# A minibinder for a DUF2958 domain-containing protein

The target was a DUF2958 domain-containing protein from Mucilaginibacter.

Target sequence: MENKYPKLFTDEQFSKLIENGSDNSFEKDYPPVVKLFMTNTLCTWLISELDPGYPEIAFGLCDLGMGFPEMGSVSIQKLLDAEDFWRCIKRDNFFEGNYPLSVYAYAARRDEAITENETALKNAAKALKL

Starting binder sequence: MPNYTVESIDERDADGNRVITLVVTFVGDRGEFILVATEDDDGVITLEGTATADNGEFTDEDIDARNELYFLIYLLVNIR

Modelled complex:
């Protein structure tokens, strides 16, 4: 499948996101593959899946900087359409998703923002018995 | 550190429109700002805002935050 969003995903990331989205198991809980952010805002997304039938639709953890990060679907195209001169969507090239998405979501709910703090993530994984 | 807190309420109205309300409470008893985004079944998004200042006027930082939150409630409705 051709990478639909090469600005935001490498070919390897795009393939992994589609692979994760192709798993229909109820118990799936993949690590986030990509961290996106919008410049000049506190908006951050940890993306774990793309829908193989409609790759515009992603699944991940969304934090708009308002204190209530939530998992859910997000349209990548609508994110790009929301860009303006100052607010651009970019990928964090240094991000590594070392825990399942649910661990990031648990830690983010407690911190009221997405965190990459190792202690917070380890505590979240322990609380979830993962 | 933000100078406000936000509570989000996501519901459907009697006509089936999606309604998201953000209740923004500013630190230091300055008041609150209520943002409402309504999306009808055609995908049209309407934004409304009201503000109540309790102990004086909103600061420039409060107004900047309101403008950012207006953009963020639009994102919240539009991208999900």
């Amino acid at each position: 499948m051709e990478n639909k969003y090469p600005k935001l995903f490498t070919d390897e990331q795009f393939s992994k996101l589609i692979e994760n989205g192709s798993d229909n198991s109820f118990e799936k809980d993949y690590p986030p593959v990509v961290k996106l952010f919008m410049t000049n805002t506190l908006c951050t997304w940890l993306i774990s899946e793309l829908d193989p039938g409609y790759p515009e639709i992603a699944f991940g953890l969304c934090d708009l900087g308002m204190g209530f990060p939530e998992m859910g679907s997000v349209s990548i195209q609508k994110l790009l359409d929301a860009e303006d001169f100052w607010r651009c969507i970019k990928r964090d090239n240094f991000f590594e998703g070392n825990y399942p998405l649910s661990v990031y979501a648990y830690a983010a709910r407690r911190d009221e923002a997405i965190t990459e703090n190792e202690t917070a993530l380890k505590n979240a994984a322990k609380a979830l018995k993962l | 550190m933000p100078n406000y807190t936000v509570e989000s309420i996501d519901e459907r109205d009697a006509d089936g429109n999606r309604v998201i309300t953000l209740v923004v409470t500013f630190v230091g008893d300055r008041g609150e700002f209520i943002l409402v985004a309504t999306e009808d079944d055609d995908g049209v998004i309407t934004l409304e805002g009201t503000a109540t200042a309790d102990n004086g006027e909103f600061t420039d930082e409060d107004i900047d935050a309101r403008n950012e939150l207006y953009f963020l409630i639009y994102l919240l409705v539009n991208i999900r």

Nothing here rests on measurement; all structures and effects on binding are predictions.

## The binder's helix and neighbouring strands

The first step was G43E/N78F. Binder G43, in the fourth strand, had no steady target contact, while N78, near the end of the helix, hydrogen-bonded through the backbone to target K78. Introducing the pair increased predicted affinity, and it became the baseline. F78 kept the hydrogen bond and packed against target K78, D81 and A82, whereas E43 only grazed target K78. The ring probably helped by covering the nonpolar parts of those side chains, though it was not tested alone.

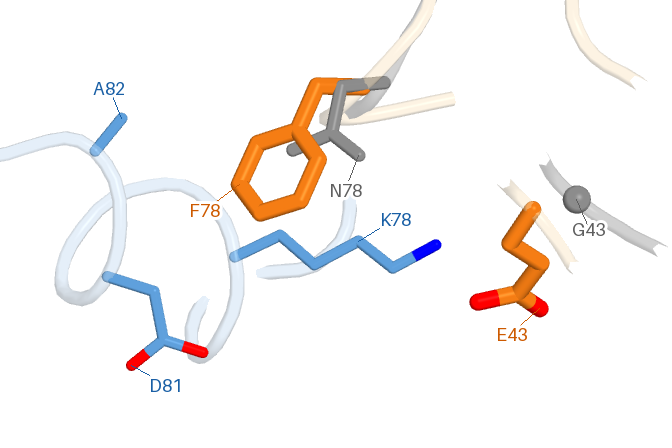
N78F and G43E near target K78, D81 and A82, with old side chains gray, new ones orange and target residues blue. These views use one predicted model apiece and draw its polar contacts as dashes; the text follows the consensus of the predictions, so the two can differ.

Next came L22F/L75T. Binder L22, in the second strand, lay against target M66 and F68, and helix residue L75 against target M38 and W45. In predicted binding, the advantage went to the baseline by a wide margin. The variant could not be placed reliably on the target. A ring at 22 may have crowded the interface, or the small, polar threonine may have left a hydrophobic patch uncovered.

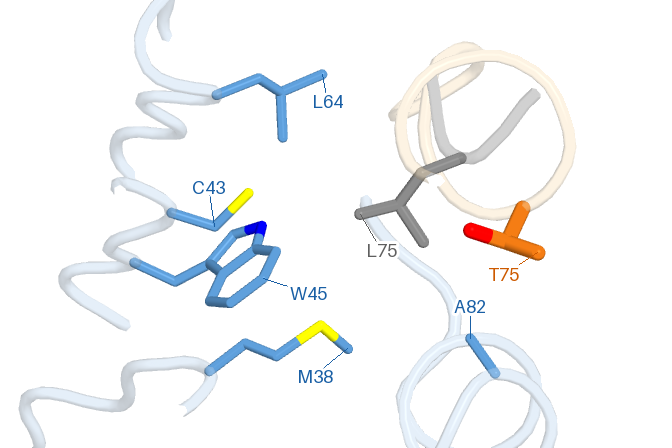
L75T with target M38, C43, W45, L64 and A82.

F78L/R80Y replaced the binder's ring on target K78, D81 and A82, along with the terminal arginine that formed a salt bridge with target E70. The pair was predicted to be affinity-reducing. L78 still touched target K78 and A82 but lost D81 and the hydrogen bond. Y80 traded the salt bridge for contact with target C62, and binder L22 lost target M66. Any of these losses could have contributed.

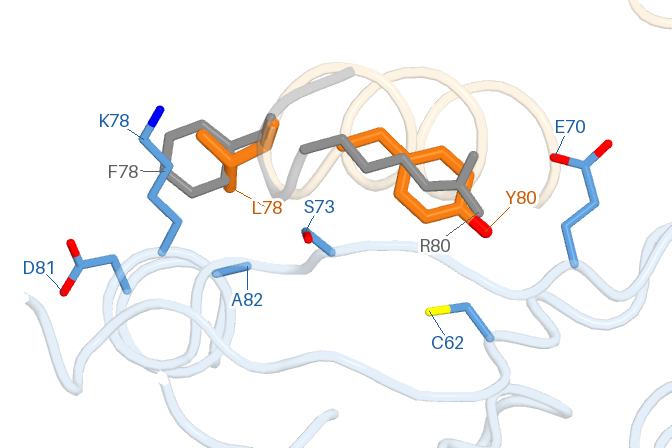
R80Y and F78L with target C62, E70, S73, K78, D81 and A82.

## Around target L64, F68 and E70

L22V/L76E altered two binder leucines, L22 on target M66 and F68, and L76 in the helix on target L64. The binder bearing them was predicted to engage the target less tightly than the baseline. V22 made no steady contact, apparently being too short. E76 still touched target L64 but brought a negative charge close to target E70, whose salt bridge with binder R80 disappeared. Lost packing and charge repulsion were both plausible causes.

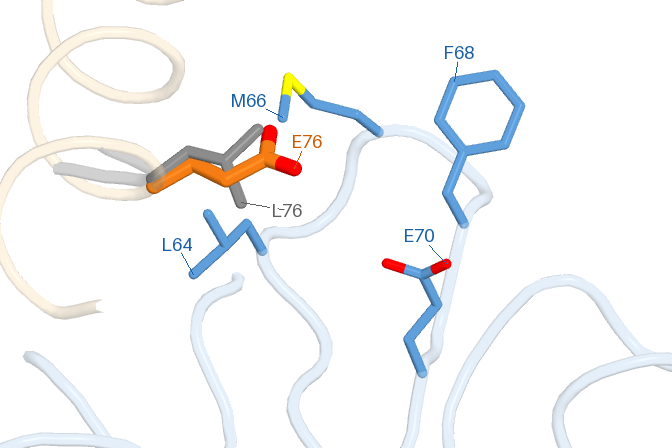
L76E with target L64, M66, F68 and E70.

S8K changed a serine in the binder's first strand that rested on target F68. Introducing it raised predicted affinity, and it was carried forward. K8 kept the F68 contact and formed a salt bridge with target E70, while binder R80 lost its own. Lysine probably suited the site because its hydrocarbon stem could lie on the aromatic ring while its charged tip reached the carboxylate.

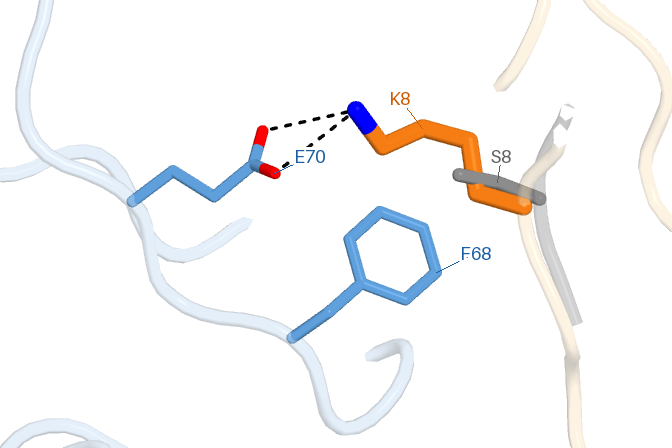
S8K with target F68 and E70.

L69E/L76F replaced the binder's helix leucines on target M66 and L64, respectively. Against the baseline, the variant was at a large disadvantage in predicted binding. No dependable bound arrangement emerged. A carboxylate would be costly to bury against methionine, and a rigid ring might not fit at 76, but the two effects could not be separated.

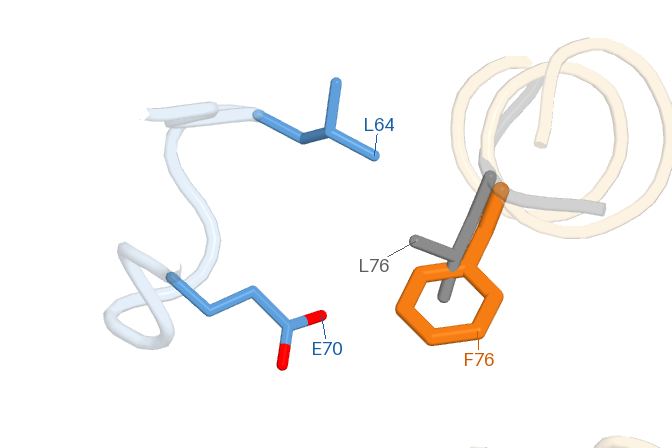
L76F with target L64 and E70.

L22F/R80D again replaced the binder leucine on target M66 and F68, together with R80, which by then only brushed target S73 and K78. The prediction classed the pair as strongly affinity-reducing. The model found no convincing complex. Both variants containing L22F had ended this way, which suggested that the ring fitted poorly, although aspartate at 80 could also have been repelled by target E70.

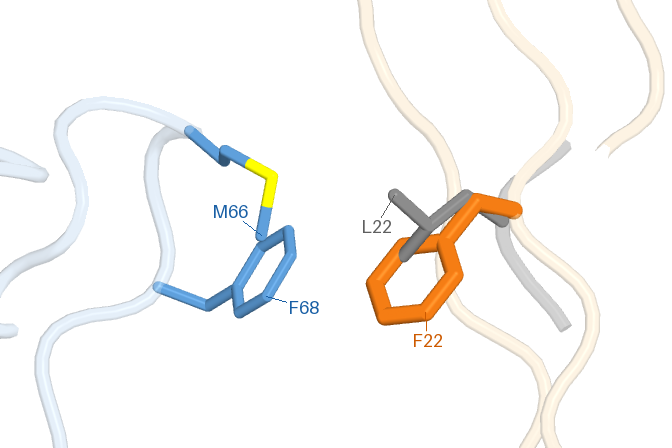
L22F with target M66 and F68.

## The binder's surface and helix face

E7R/G28E changed a first-strand residue and a loop residue of the binder, neither in steady contact with the target. The variant was predicted to bind more tightly than the baseline and took its place. Neither new side chain made a steady contact. Elsewhere, binder R80 regained its salt bridge with target E70, and binder E43 lost one it had formed with target K78. These contacts did not clearly explain the gain.

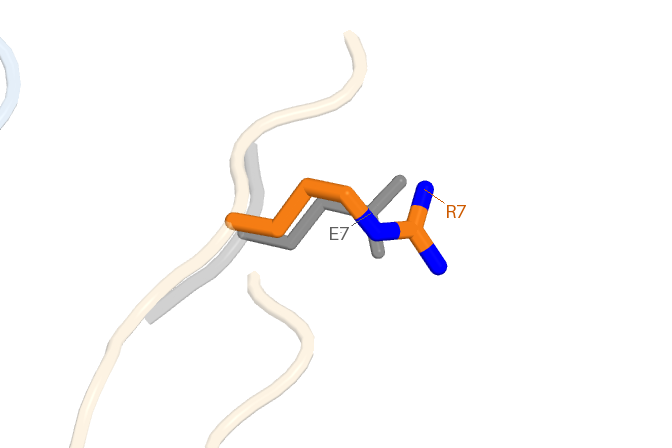
E7R, with no target residue close enough to be drawn.

E68K/L69F fell in the binder's helix, where E68 had no lasting target contact and L69 touched target M66. Introducing the pair decreased predicted affinity. K68 made no steady contact either, and F69 still packed on target M66. The contacts left the loss unexplained; the ring's shape or the charge reversal may have mattered.

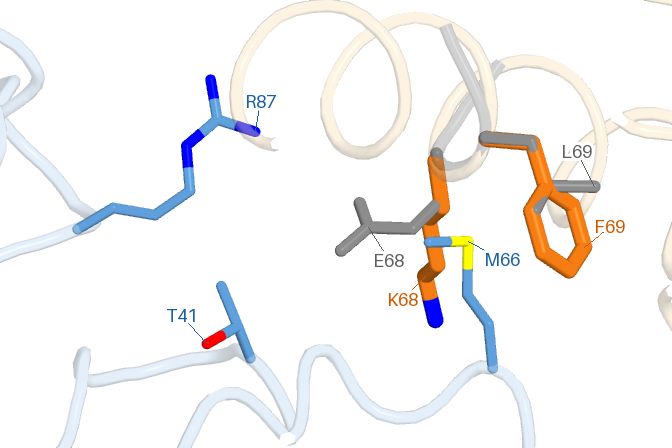
L69F and E68K with target T41, M66 and R87.

F71W/L75W enlarged two of the binder's helix residues, F71 on target M38 and R87, and L75 on target M38 and W45. The predicted comparison heavily favored the baseline. The variant had no trustworthy position on the target. Two indole rings a helical turn apart were probably too bulky for the space around target M38.

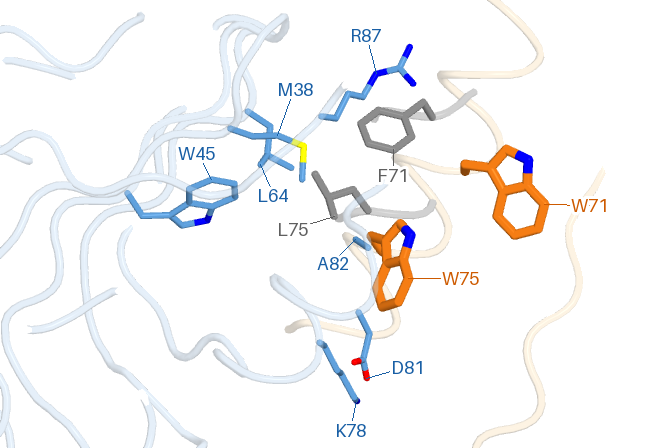
L75W and F71W with target M38, W45, L64, K78, D81, A82 and R87.

## The binder's C-terminus

E43H/R80Y removed binder E43, which grazed target K78, and R80, which paired with target E70. This combination was predicted to be affinity-reducing. H43 had no steady contact, but Y80 hydrogen-bonded to target W45 and packed against C62, L64, S73 and V74. Binder L76 gained target F68, while binder L75 lost target W45. The new packing apparently did not make up for the lost salt bridge and the altered seating of the helix.

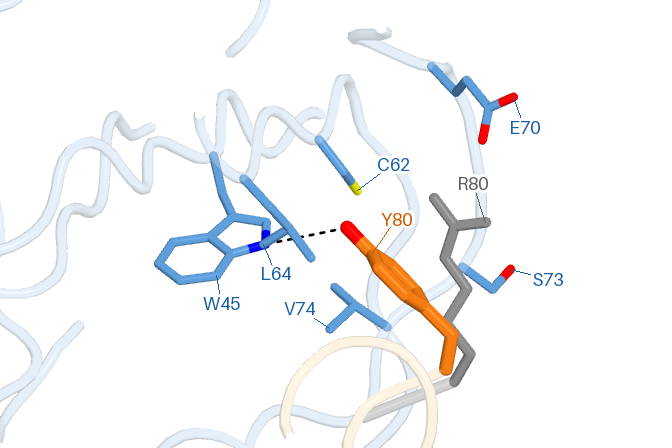
R80Y with target W45, C62, L64, E70, S73 and V74.

F78M/R80Y again replaced the binder's ring on target K78, D81 and A82 and its arginine on target E70. The resulting binder was expected to hold the target less tightly than the baseline. Like leucine before it, M78 touched target K78 and A82 but lost D81 and the hydrogen bond. Y80 met target C62 and V74. Aliphatic side chains seemed to cover the site at 78 less fully, but both had come with R80Y, which confounded the comparison.

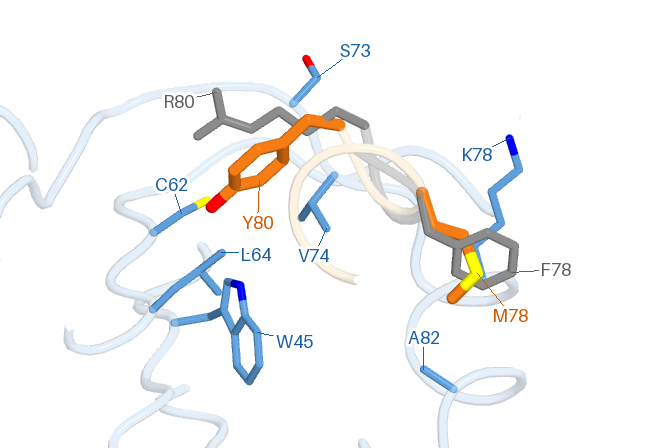
R80Y and F78M with target W45, C62, L64, S73, V74, K78 and A82.

## The binder's N-terminus and the patches at target M66 and W45

P2R/V6A changed binder P2, a loop residue without steady target contact, and V6, which packed from the first strand on target M66 and F68. Introducing these mutations increased predicted affinity, and both joined the baseline. R2 hydrogen-bonded to the backbone of target G65, lay against M66 and formed a salt bridge with E112. A6 kept only faint contact with target M66 and F68. The arginine's reach was the likelier source of the gain, although the smaller alanine may have helped it settle.

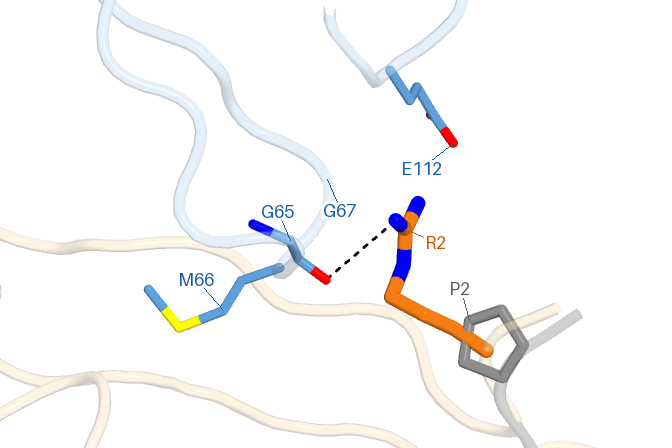
P2R with target G65, M66, G67 and E112.

L75Y, made alone, replaced the binder leucine on target M38 and W45. The baseline held a large advantage in predicted binding. Y75 left both partners and touched target A82 instead, while binder F78 lost target D81 and A82. Tyrosine apparently did not fit the leucine's site and disturbed its neighbour. Together with the threonine and tryptophan variants, this suggested a need for a nonpolar side chain of about leucine's size.

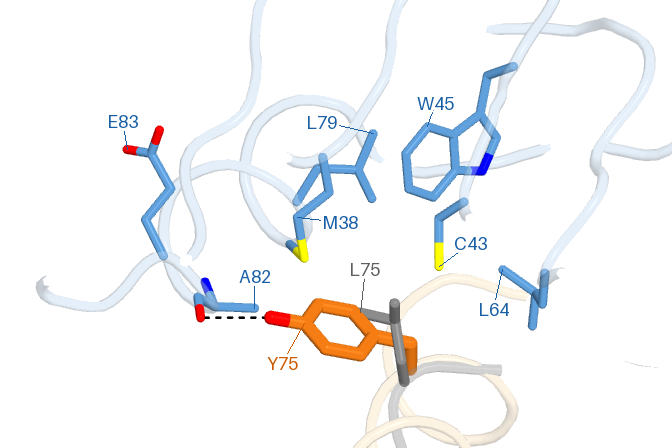
L75Y with target M38, C43, W45, L64, L79, A82 and E83.

M1R/V23I changed the binder's first residue and a second-strand residue, neither with a steady target contact. The pair was predicted to be roughly affinity-neutral, and the baseline was retained. Both new side chains also lacked steady contacts. Unlike its neighbour at position 2, the arginine found no partner.

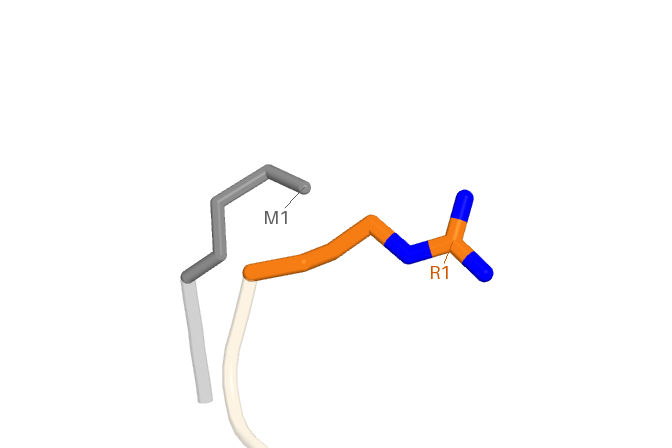
M1R, with no target residue near enough to be shown.

L69K replaced only the binder leucine on target M66. The binder bearing it was predicted to engage the target far less tightly than the baseline. No reliable complex was obtained. Variants with either charge at 69 had now lost a defined binding mode, whereas the phenylalanine variant had kept one, so the position probably needed to stay nonpolar.

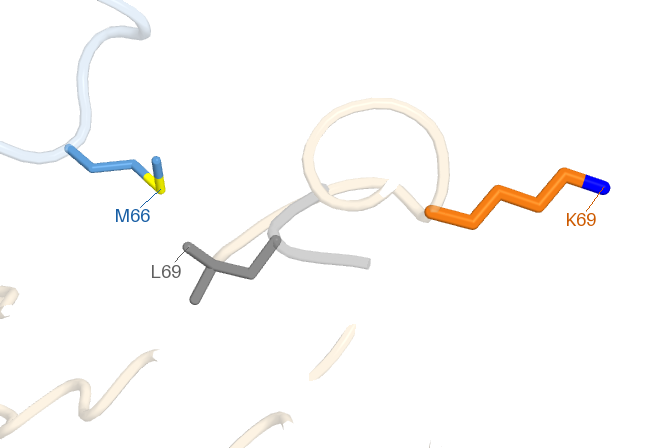
L69K, superimposed on the baseline's bound position, with target M66.

## Along the binder's helix and sheet

I63R changed a binder helix residue with no steady target contact. Introducing it left predicted affinity essentially unchanged, and it was not adopted. R63 found no partner either, suggesting that added positive charge did little without a suitable target group in reach.

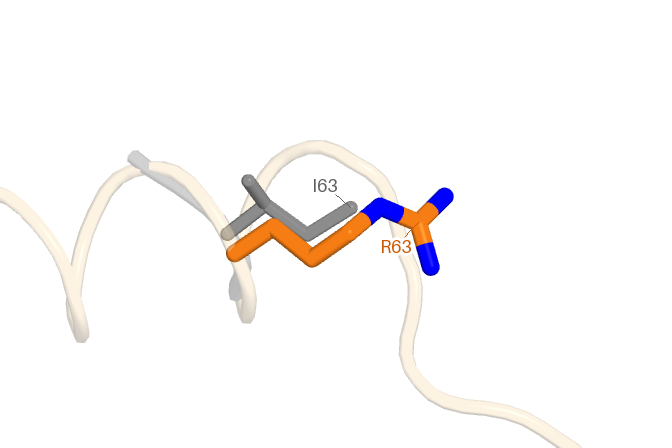
I63R, with no target residue within drawing range.

V23I/A53P altered the binder's second and fourth strands at positions that made no steady contact with the target. In predicted binding, the baseline came out ahead. Neither mutation created a contact, so the interface offered no direct explanation. V23I had been tolerated alongside M1R, which cast suspicion on proline, a residue that lacks the backbone NH used in strand pairing.

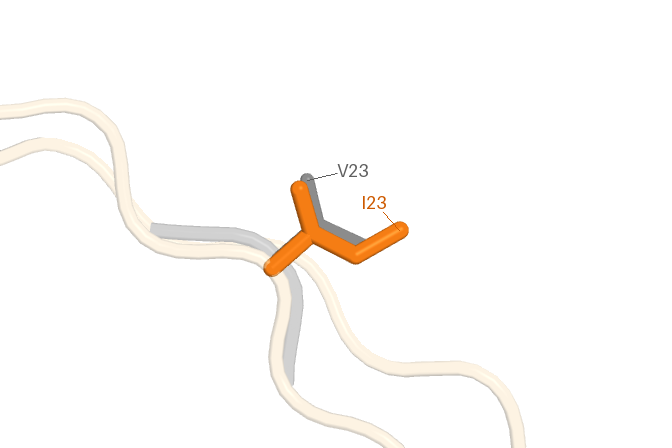
V23I, with no target residue close enough to appear.

E43K reversed the charge of the binder residue that grazed target K78. It was classed as about affinity-neutral in the prediction and was not kept. K43 made no steady contact. This tolerance suggested that position 43 mattered little, and that N78F and R80Y had been the more influential mutations in the steps shared with it.

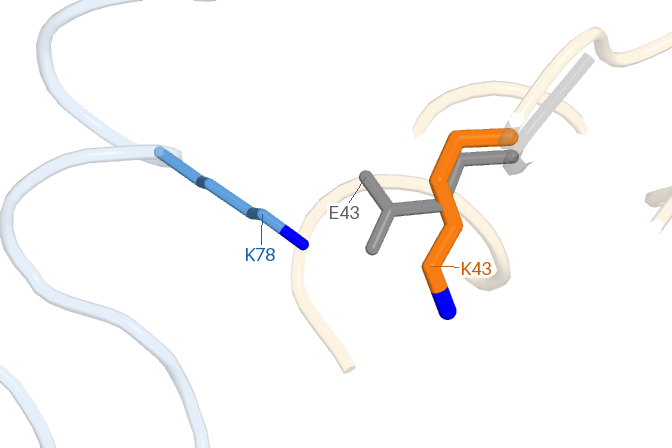
E43K with target K78.

## What the target wants from a binder

The best design carried P2R/V6A/E7R/S8K/G28E/G43E/N78F. It was predicted to bind far better than the starting binder, and its interface was modelled with confidence.

Final binder sequence: MRNYTARKIDERDADGNRVITLVVTFVEDRGEFILVATEDDDEVITLEGTATADNGEFTDEDIDARNELYFLIYLLVFIR

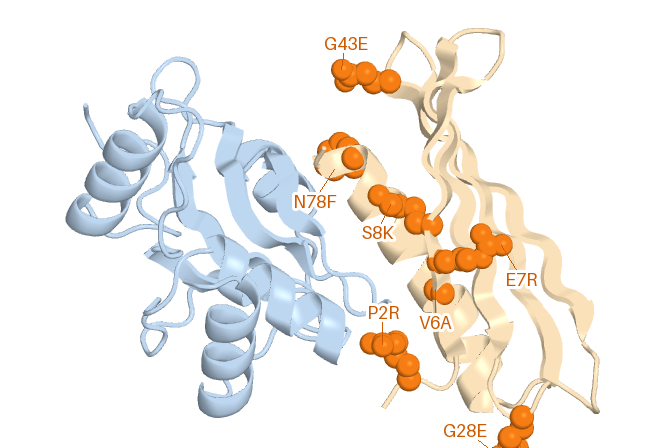
The whole final complex, with the target pale blue, the binder pale orange and side chains that differ from the start as orange spheres.

The predictions favored a hydrophobic helix face with moderately sized side chains: binder L69 and L72 on target M66, L75 on M38 and W45, and L76 on L64 and F68, supported by strand residue L22 on F68. Binder F71 covered target M38 and R87. Binder I79 packed against target W45, V74, K78 and L79 and made a backbone hydrogen bond with S75. L72 and I79 were never varied, so their importance was inferred from contacts alone.

Around that core, the predictions favored an aromatic ring at binder position 78, over target K78, D81 and A82. They also favored long, positively charged side chains with a definite partner: binder R2 reaching target G65 and E112, and binder K8 and R80 reaching target E70.

The clearest things to avoid, according to single mutations, were lysine at binder position 69 and tyrosine at 75. Paired mutations also argued, less decisively, against replacing the binder's leucines at 22 and 76, placing acidic residues at 69 or near target E70, crowding target M38 with tryptophans, exchanging binder R80 for tyrosine, and putting proline in the binder's sheet.